User: The starting design is a nanobody against a DUF771 domain-containing protein from Sporolactobacillus, possibly a single domain of it.

Target: MPDVQVIVDNQFLAQEVDKVIGQRLSDMGVGTYWTMQRLEYETGHKRDWIKDHILSDPALFREPRPIAKIVKGQWLFRAKGMSEHLDKLFDQL

Starting nanobody: QVQLVESGGGVVQAGGSLRLSCAASGSGFDIIIMAWYRQAPGNVRRLVAAIGKSKSKTNYEDSVRGRFTISRDNAENTVSLQMNSLKPEDTAIYYCNVLIVPRGDGPAERSWGQGTQVTVSS

How does it sit?

Model: All three CDR loops take part. With each chain numbered sequentially, binder Ile32, Ile33, Ala50, Leu99 and Ala108 cover a largely nonpolar target surface that includes Leu55, Pro58, Phe61, Ile70 and Trp75. Binder Lys53 and Arg103 form salt bridges with target Asp52, Lys57 with target Asp57, and Asp105 with target Arg47. All structures and outcomes here are computed, and none has been checked by experiment.

User: What does Lys57Gln do in CDR2?

Model: It is computed to be unfavorable. Glutamine gives up the salt bridge to target Asp57 and rests against target Pro58, while binder Asn59 adds packing with target Pro58 and Arg62. That apparently fails to repay the lost charge pair, so the parent sequence stays.

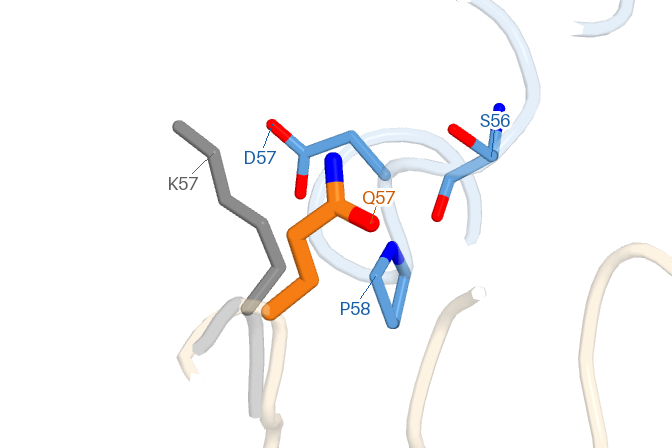
Lys57Gln beside target Ser56, Asp57 and Pro58, with the old side chain gray, the new one orange and target residues blue. The close-ups each come from a single predicted structure, whose polar contacts are dashed; only those that persist from model to model count as bonds in the text.

User: And Lys53Leu, in the same loop?

Model: It is predicted to be very damaging. The lysine pairs with target Asp52 and lies against Ser56, whereas the mutant has no reliable placement. Leucine cannot form that pair, but without a pose the cause remains uncertain.

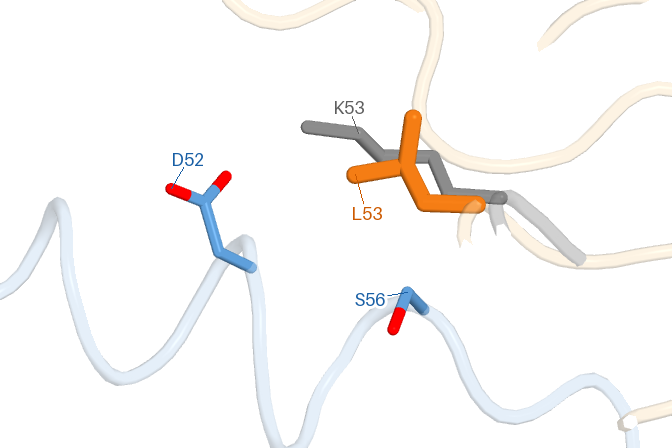
Lys53Leu beside target Asp52 and Ser56.

User: What about Ile51Leu/Gly52Leu?

Model: This mutant is far inferior by the score. Both original CDR2 residues graze target Pro58, and the glycine also skims Ser56. No dependable pose emerges afterward. A side chain replacing glycine may crowd the loop, though either substitution could be responsible.

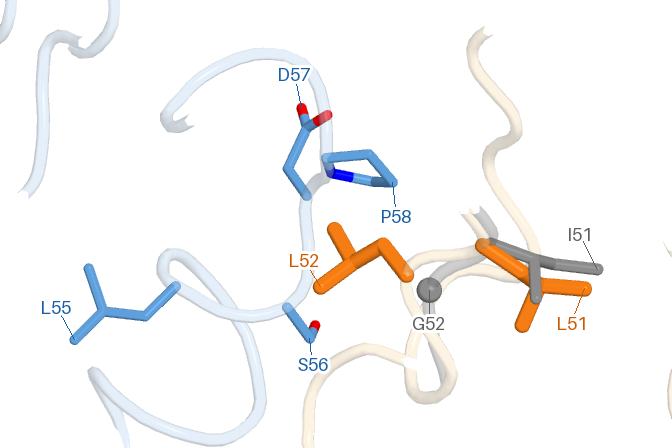
Ile51Leu/Gly52Leu overlaid on the parent pose, near target Leu55, Ser56, Asp57 and Pro58.

User: How does Asp30Glu fare in CDR1?

Model: The modelled interaction gets weaker. Either acid sits near the negative charge of target Asp52. The longer side chain may aggravate the repulsion, but the contacts show no clear difference.

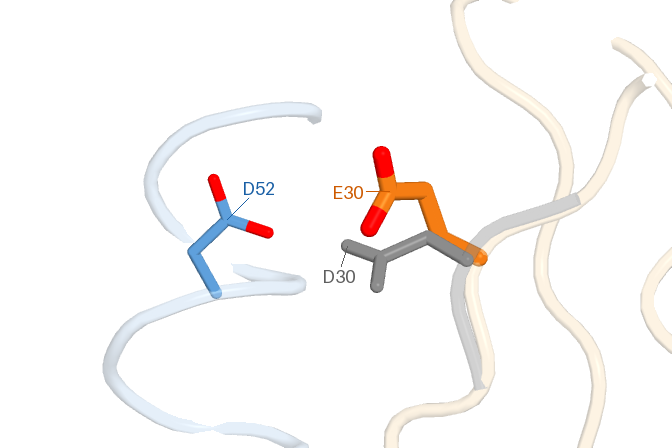
Asp30Glu beside target Asp52.

User: What happens with Gly104Asp/Arg110Ile in CDR3?

Model: It is computed to be highly unfavorable. In the parent sequence, the Gly104 backbone hydrogen-bonds to target Asp48 and Lys51, and Arg110 brushes target Phe61. The mutant cannot be placed with confidence. An acid beside Asp48 is a plausible problem, although the two effects are not separated.

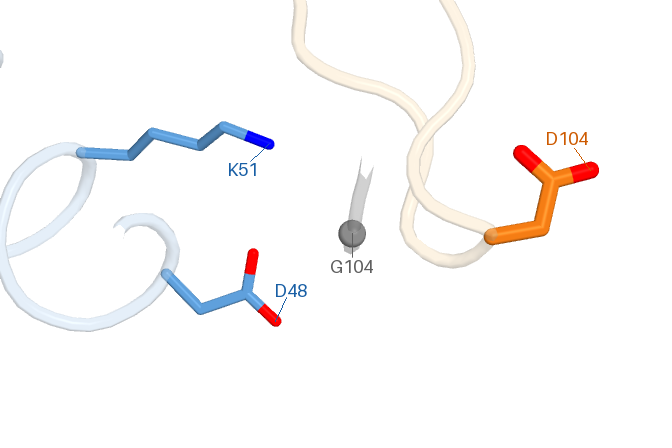
Gly104Asp overlaid on the parent pose, near target Asp48 and Lys51.

User: And Ala108Gly?

Model: It is predicted to be advantageous. This CDR3 alanine lies against target Ile70 and Trp75 and shares a backbone hydrogen bond with Gly73, while glycine only skims Ile70. Binder Ile32 also loses target Trp75, and Leu99 loses target Ile70. These losses do not explain the gain; perhaps glycine lets the loop relax. Gly108 enters the parent sequence.

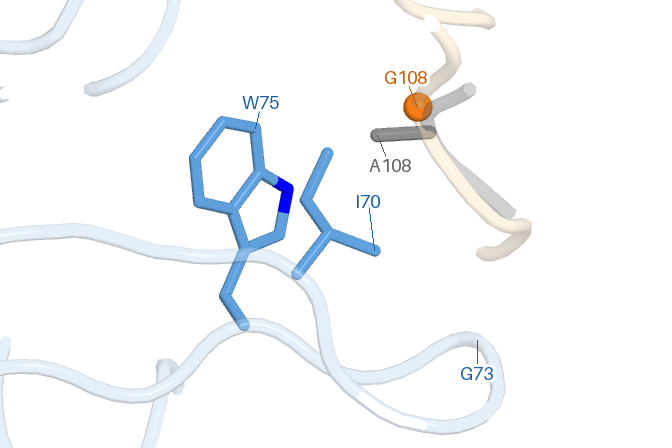
Ala108Gly beside target Ile70, Gly73 and Trp75.

User: What does Ile33Leu/Pro107Gly do?

Model: The modelled interaction gets much weaker. In CDR1, leucine keeps target Pro58 and Phe61 but loses Ser56 and Asp57. In CDR3, glycine replaces proline's packing against target Gly73 with glancing contacts. Binder Lys53 loosens from target Ser56, although Lys57 gains target Asp57 and Pro58, and Leu99 gains target Trp75. Isoleucine's shape, proline's stiffness or both may matter.

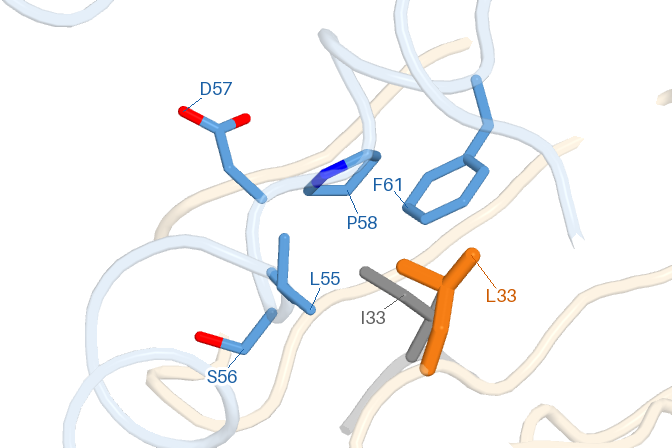
Ile33Leu beside target Leu55, Ser56, Asp57, Pro58 and Phe61.

User: What about Lys53Leu on the current parent sequence?

Model: Here it is predicted to be tolerated, with essentially no change, and is not kept. Leucine loses the salt bridge but lies against target Asp52 and Ser56. The charge therefore seems dispensable with Gly108 present, a reminder that a substitution's outcome can depend on its background.

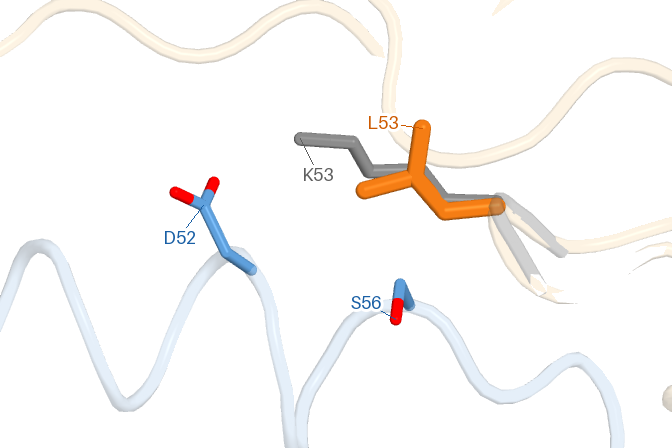
Lys53Leu with target Asp52 and Ser56.

User: How does Ile32Gly/Gly108Leu fare?

Model: It is far inferior by the score, and no trustworthy pose results. It removes the CDR1 side chain that meets target Leu55 and Ser56 and adds bulk near target Ile70. Either a cavity or crowding could account for that.

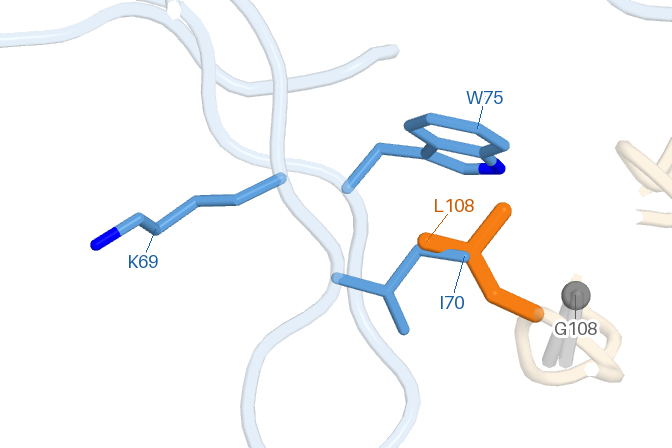
Gly108Leu overlaid on the parent pose, near target Lys69, Ile70 and Trp75.

User: And Arg110Phe?

Model: The modelled interaction gets stronger. Where arginine only brushes target Phe61, phenylalanine settles against it, and binder Leu99 gains target Trp75. Binder Ile33 and Lys53 lose packing with target Asp57 and Ser56, respectively. An aromatic ring probably suits this nonpolar patch better than a charge does. Phe110 is carried forward.

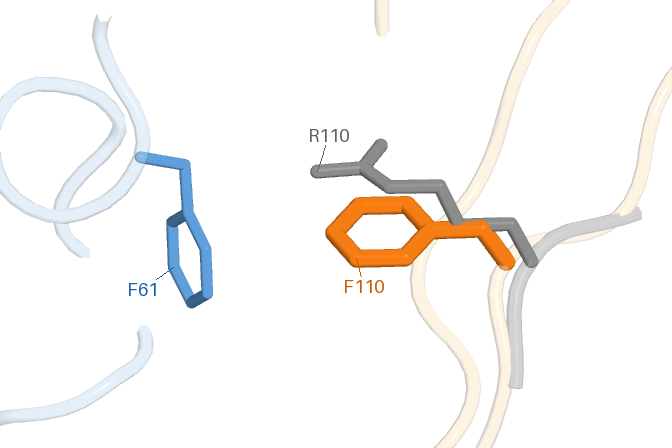
Arg110Phe beside target Phe61.

User: What happens with Ile31Val/Pro102Arg?

Model: It is computed to be favorable. Position 31 in CDR1 has no steady target contact either way, and position 102 in CDR3 keeps its backbone hydrogen bond to target Lys51. Binder Arg103 gains a salt bridge to target Asp48 and Phe110 reaches target Ile70, while Lys53 loses its bridge to target Asp52. The benefit looks indirect and cannot be assigned to one substitution. Both join the parent sequence.

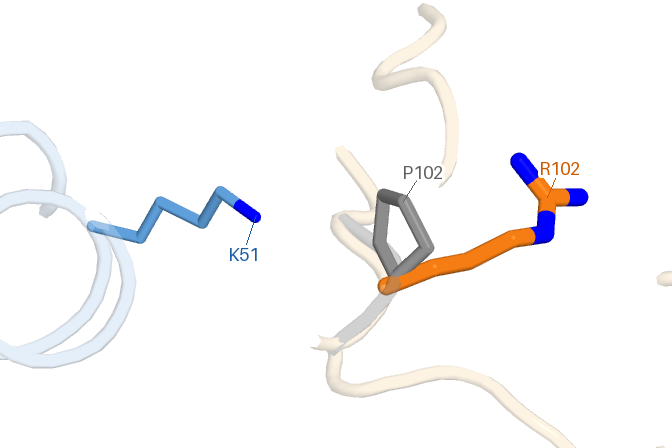
Pro102Arg beside target Lys51.

User: What about Leu99Tyr/Gly106Gln in CDR3?

Model: It is predicted to be severely damaging. Tyrosine meets target Phe61 and Trp75 as leucine does, and position 106 goes from grazing target Lys51 to a backbone hydrogen bond with it. However, binder Phe110 loses target Ile70. Added bulk at either site may shift the loop, though the contacts hardly explain so large a drop.

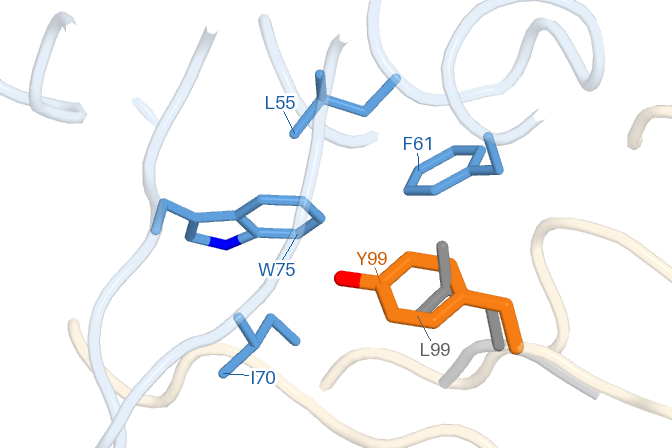
Leu99Tyr beside target Leu55, Phe61, Ile70 and Trp75.

User: And Asp105Thr?

Model: It is about level by the score, so the parent sequence stays. The aspartate forms a salt bridge with target Arg47, which threonine scarcely reaches. That CDR3 charge pair seems to add little, perhaps because water competes for it.

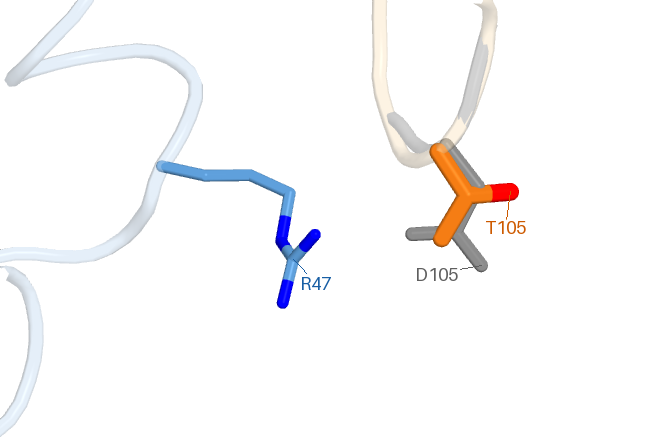
Asp105Thr beside target Arg47.

User: What does Arg103Pro do?

Model: It is computed to be unfavorable. This CDR3 arginine bridges target Asp48 and Asp52, whereas proline only skims Asp48 and Lys51. Binder Lys53 regains target Asp52, Gly106 hydrogen-bonds to target Lys51, and Pro107 meets target Ile70. These apparently cannot replace a positive charge spanning both acids.

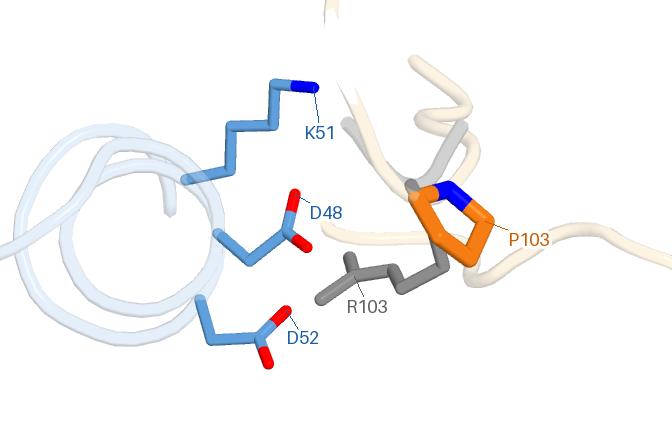
Arg103Pro beside target Asp48, Lys51 and Asp52.

User: How does Gly104Tyr fare?

Model: The modelled interaction gets far weaker. The backbone hydrogen bonds to target Asp48 and Lys51 vanish, and tyrosine finds no lasting contact. Binder Arg102 loses its bond to target Lys51, and Arg103 its packing against target Asp48. New contacts from Lys53 to target Asp52 and Pro107 to target Trp75 do not compensate. Glycine probably permits a close backbone approach, which also fits the mutant containing Gly104Asp.

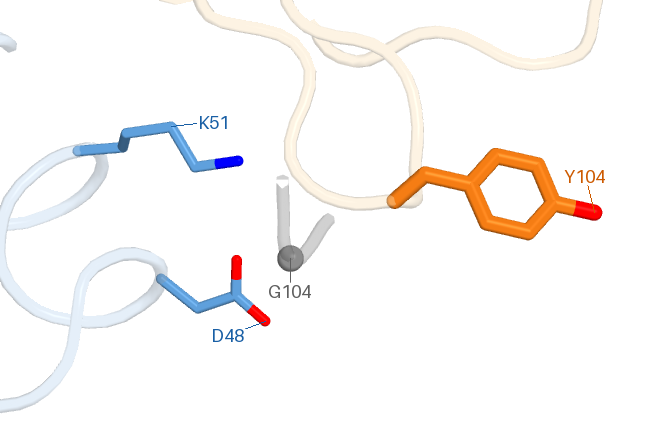
Gly104Tyr beside target Asp48 and Lys51.

User: And Ile32Phe?

Model: It is predicted to be very damaging. The ring keeps target Ser56 but trades Leu55 for Lys51 and Asp52. It may be too large for isoleucine's niche, ending up against charged neighbors.

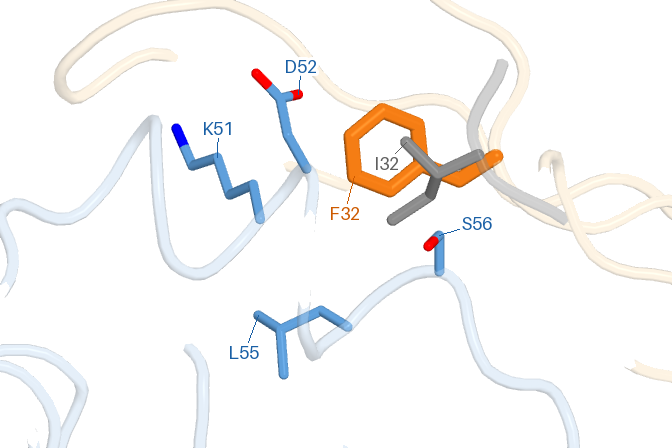
Ile32Phe beside target Lys51, Asp52, Leu55 and Ser56.

User: What about Lys53His/Phe110Tyr?

Model: It is inferior by the score. Histidine grazes target Ser56 just as lysine does, while tyrosine turns close packing against target Phe61 and Ile70 into faint contact. Its hydroxyl may suit that nonpolar patch poorly, but histidine could contribute too.

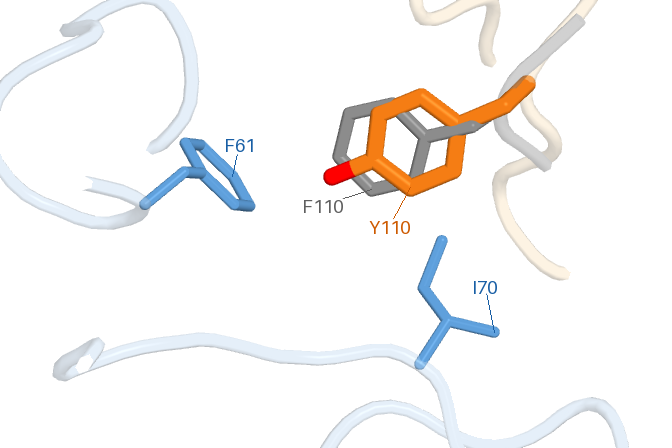
Phe110Tyr beside target Phe61 and Ile70.

User: Which design is best overall?

Model: The one carrying Ile31Val/Pro102Arg/Ala108Gly/Arg110Phe. It is far superior to the start by the score, and its interface is predicted with confidence.

Final nanobody: QVQLVESGGGVVQAGGSLRLSCAASGSGFDVIIMAWYRQAPGNVRRLVAAIGKSKSKTNYEDSVRGRFTISRDNAENTVSLQMNSLKPEDTAIYYCNVLIVRRGDGPGEFSWGQGTQVTVSS

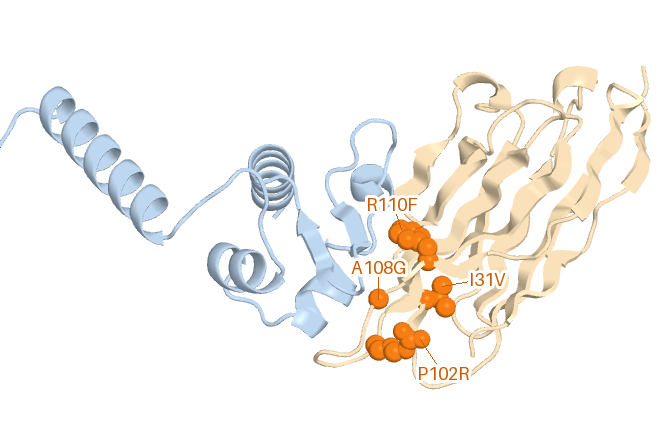
The final complex, with the target pale blue, the binder pale orange and side chains that differ from the start as orange spheres.

User: What does this target want from a binder?

Model: The predictions favor closely fitted nonpolar side chains: Ile32 on target Leu55, Ile33 and Ala50 on target Pro58, Leu99 on target Phe61 and Trp75, and Phe110 on target Phe61 and Ile70. Along the target's charged helix, they favor binder Arg103 spanning Asp48 and Asp52, with backbone hydrogen bonds from binder positions 102 and 104. They also prefer glycine at binder positions 104 and 108, and lysine over glutamine at 57. The binder's charges at 53 and 105 appear negotiable, the former only in some backgrounds.

They argue against aromatic bulk at binder positions 32 and 104, proline at 103 and a longer acid at 30. Tyrosine at 99 or 110 and leucine at 33, 51, 52 or 108 also look risky, though that evidence comes only from paired substitutions.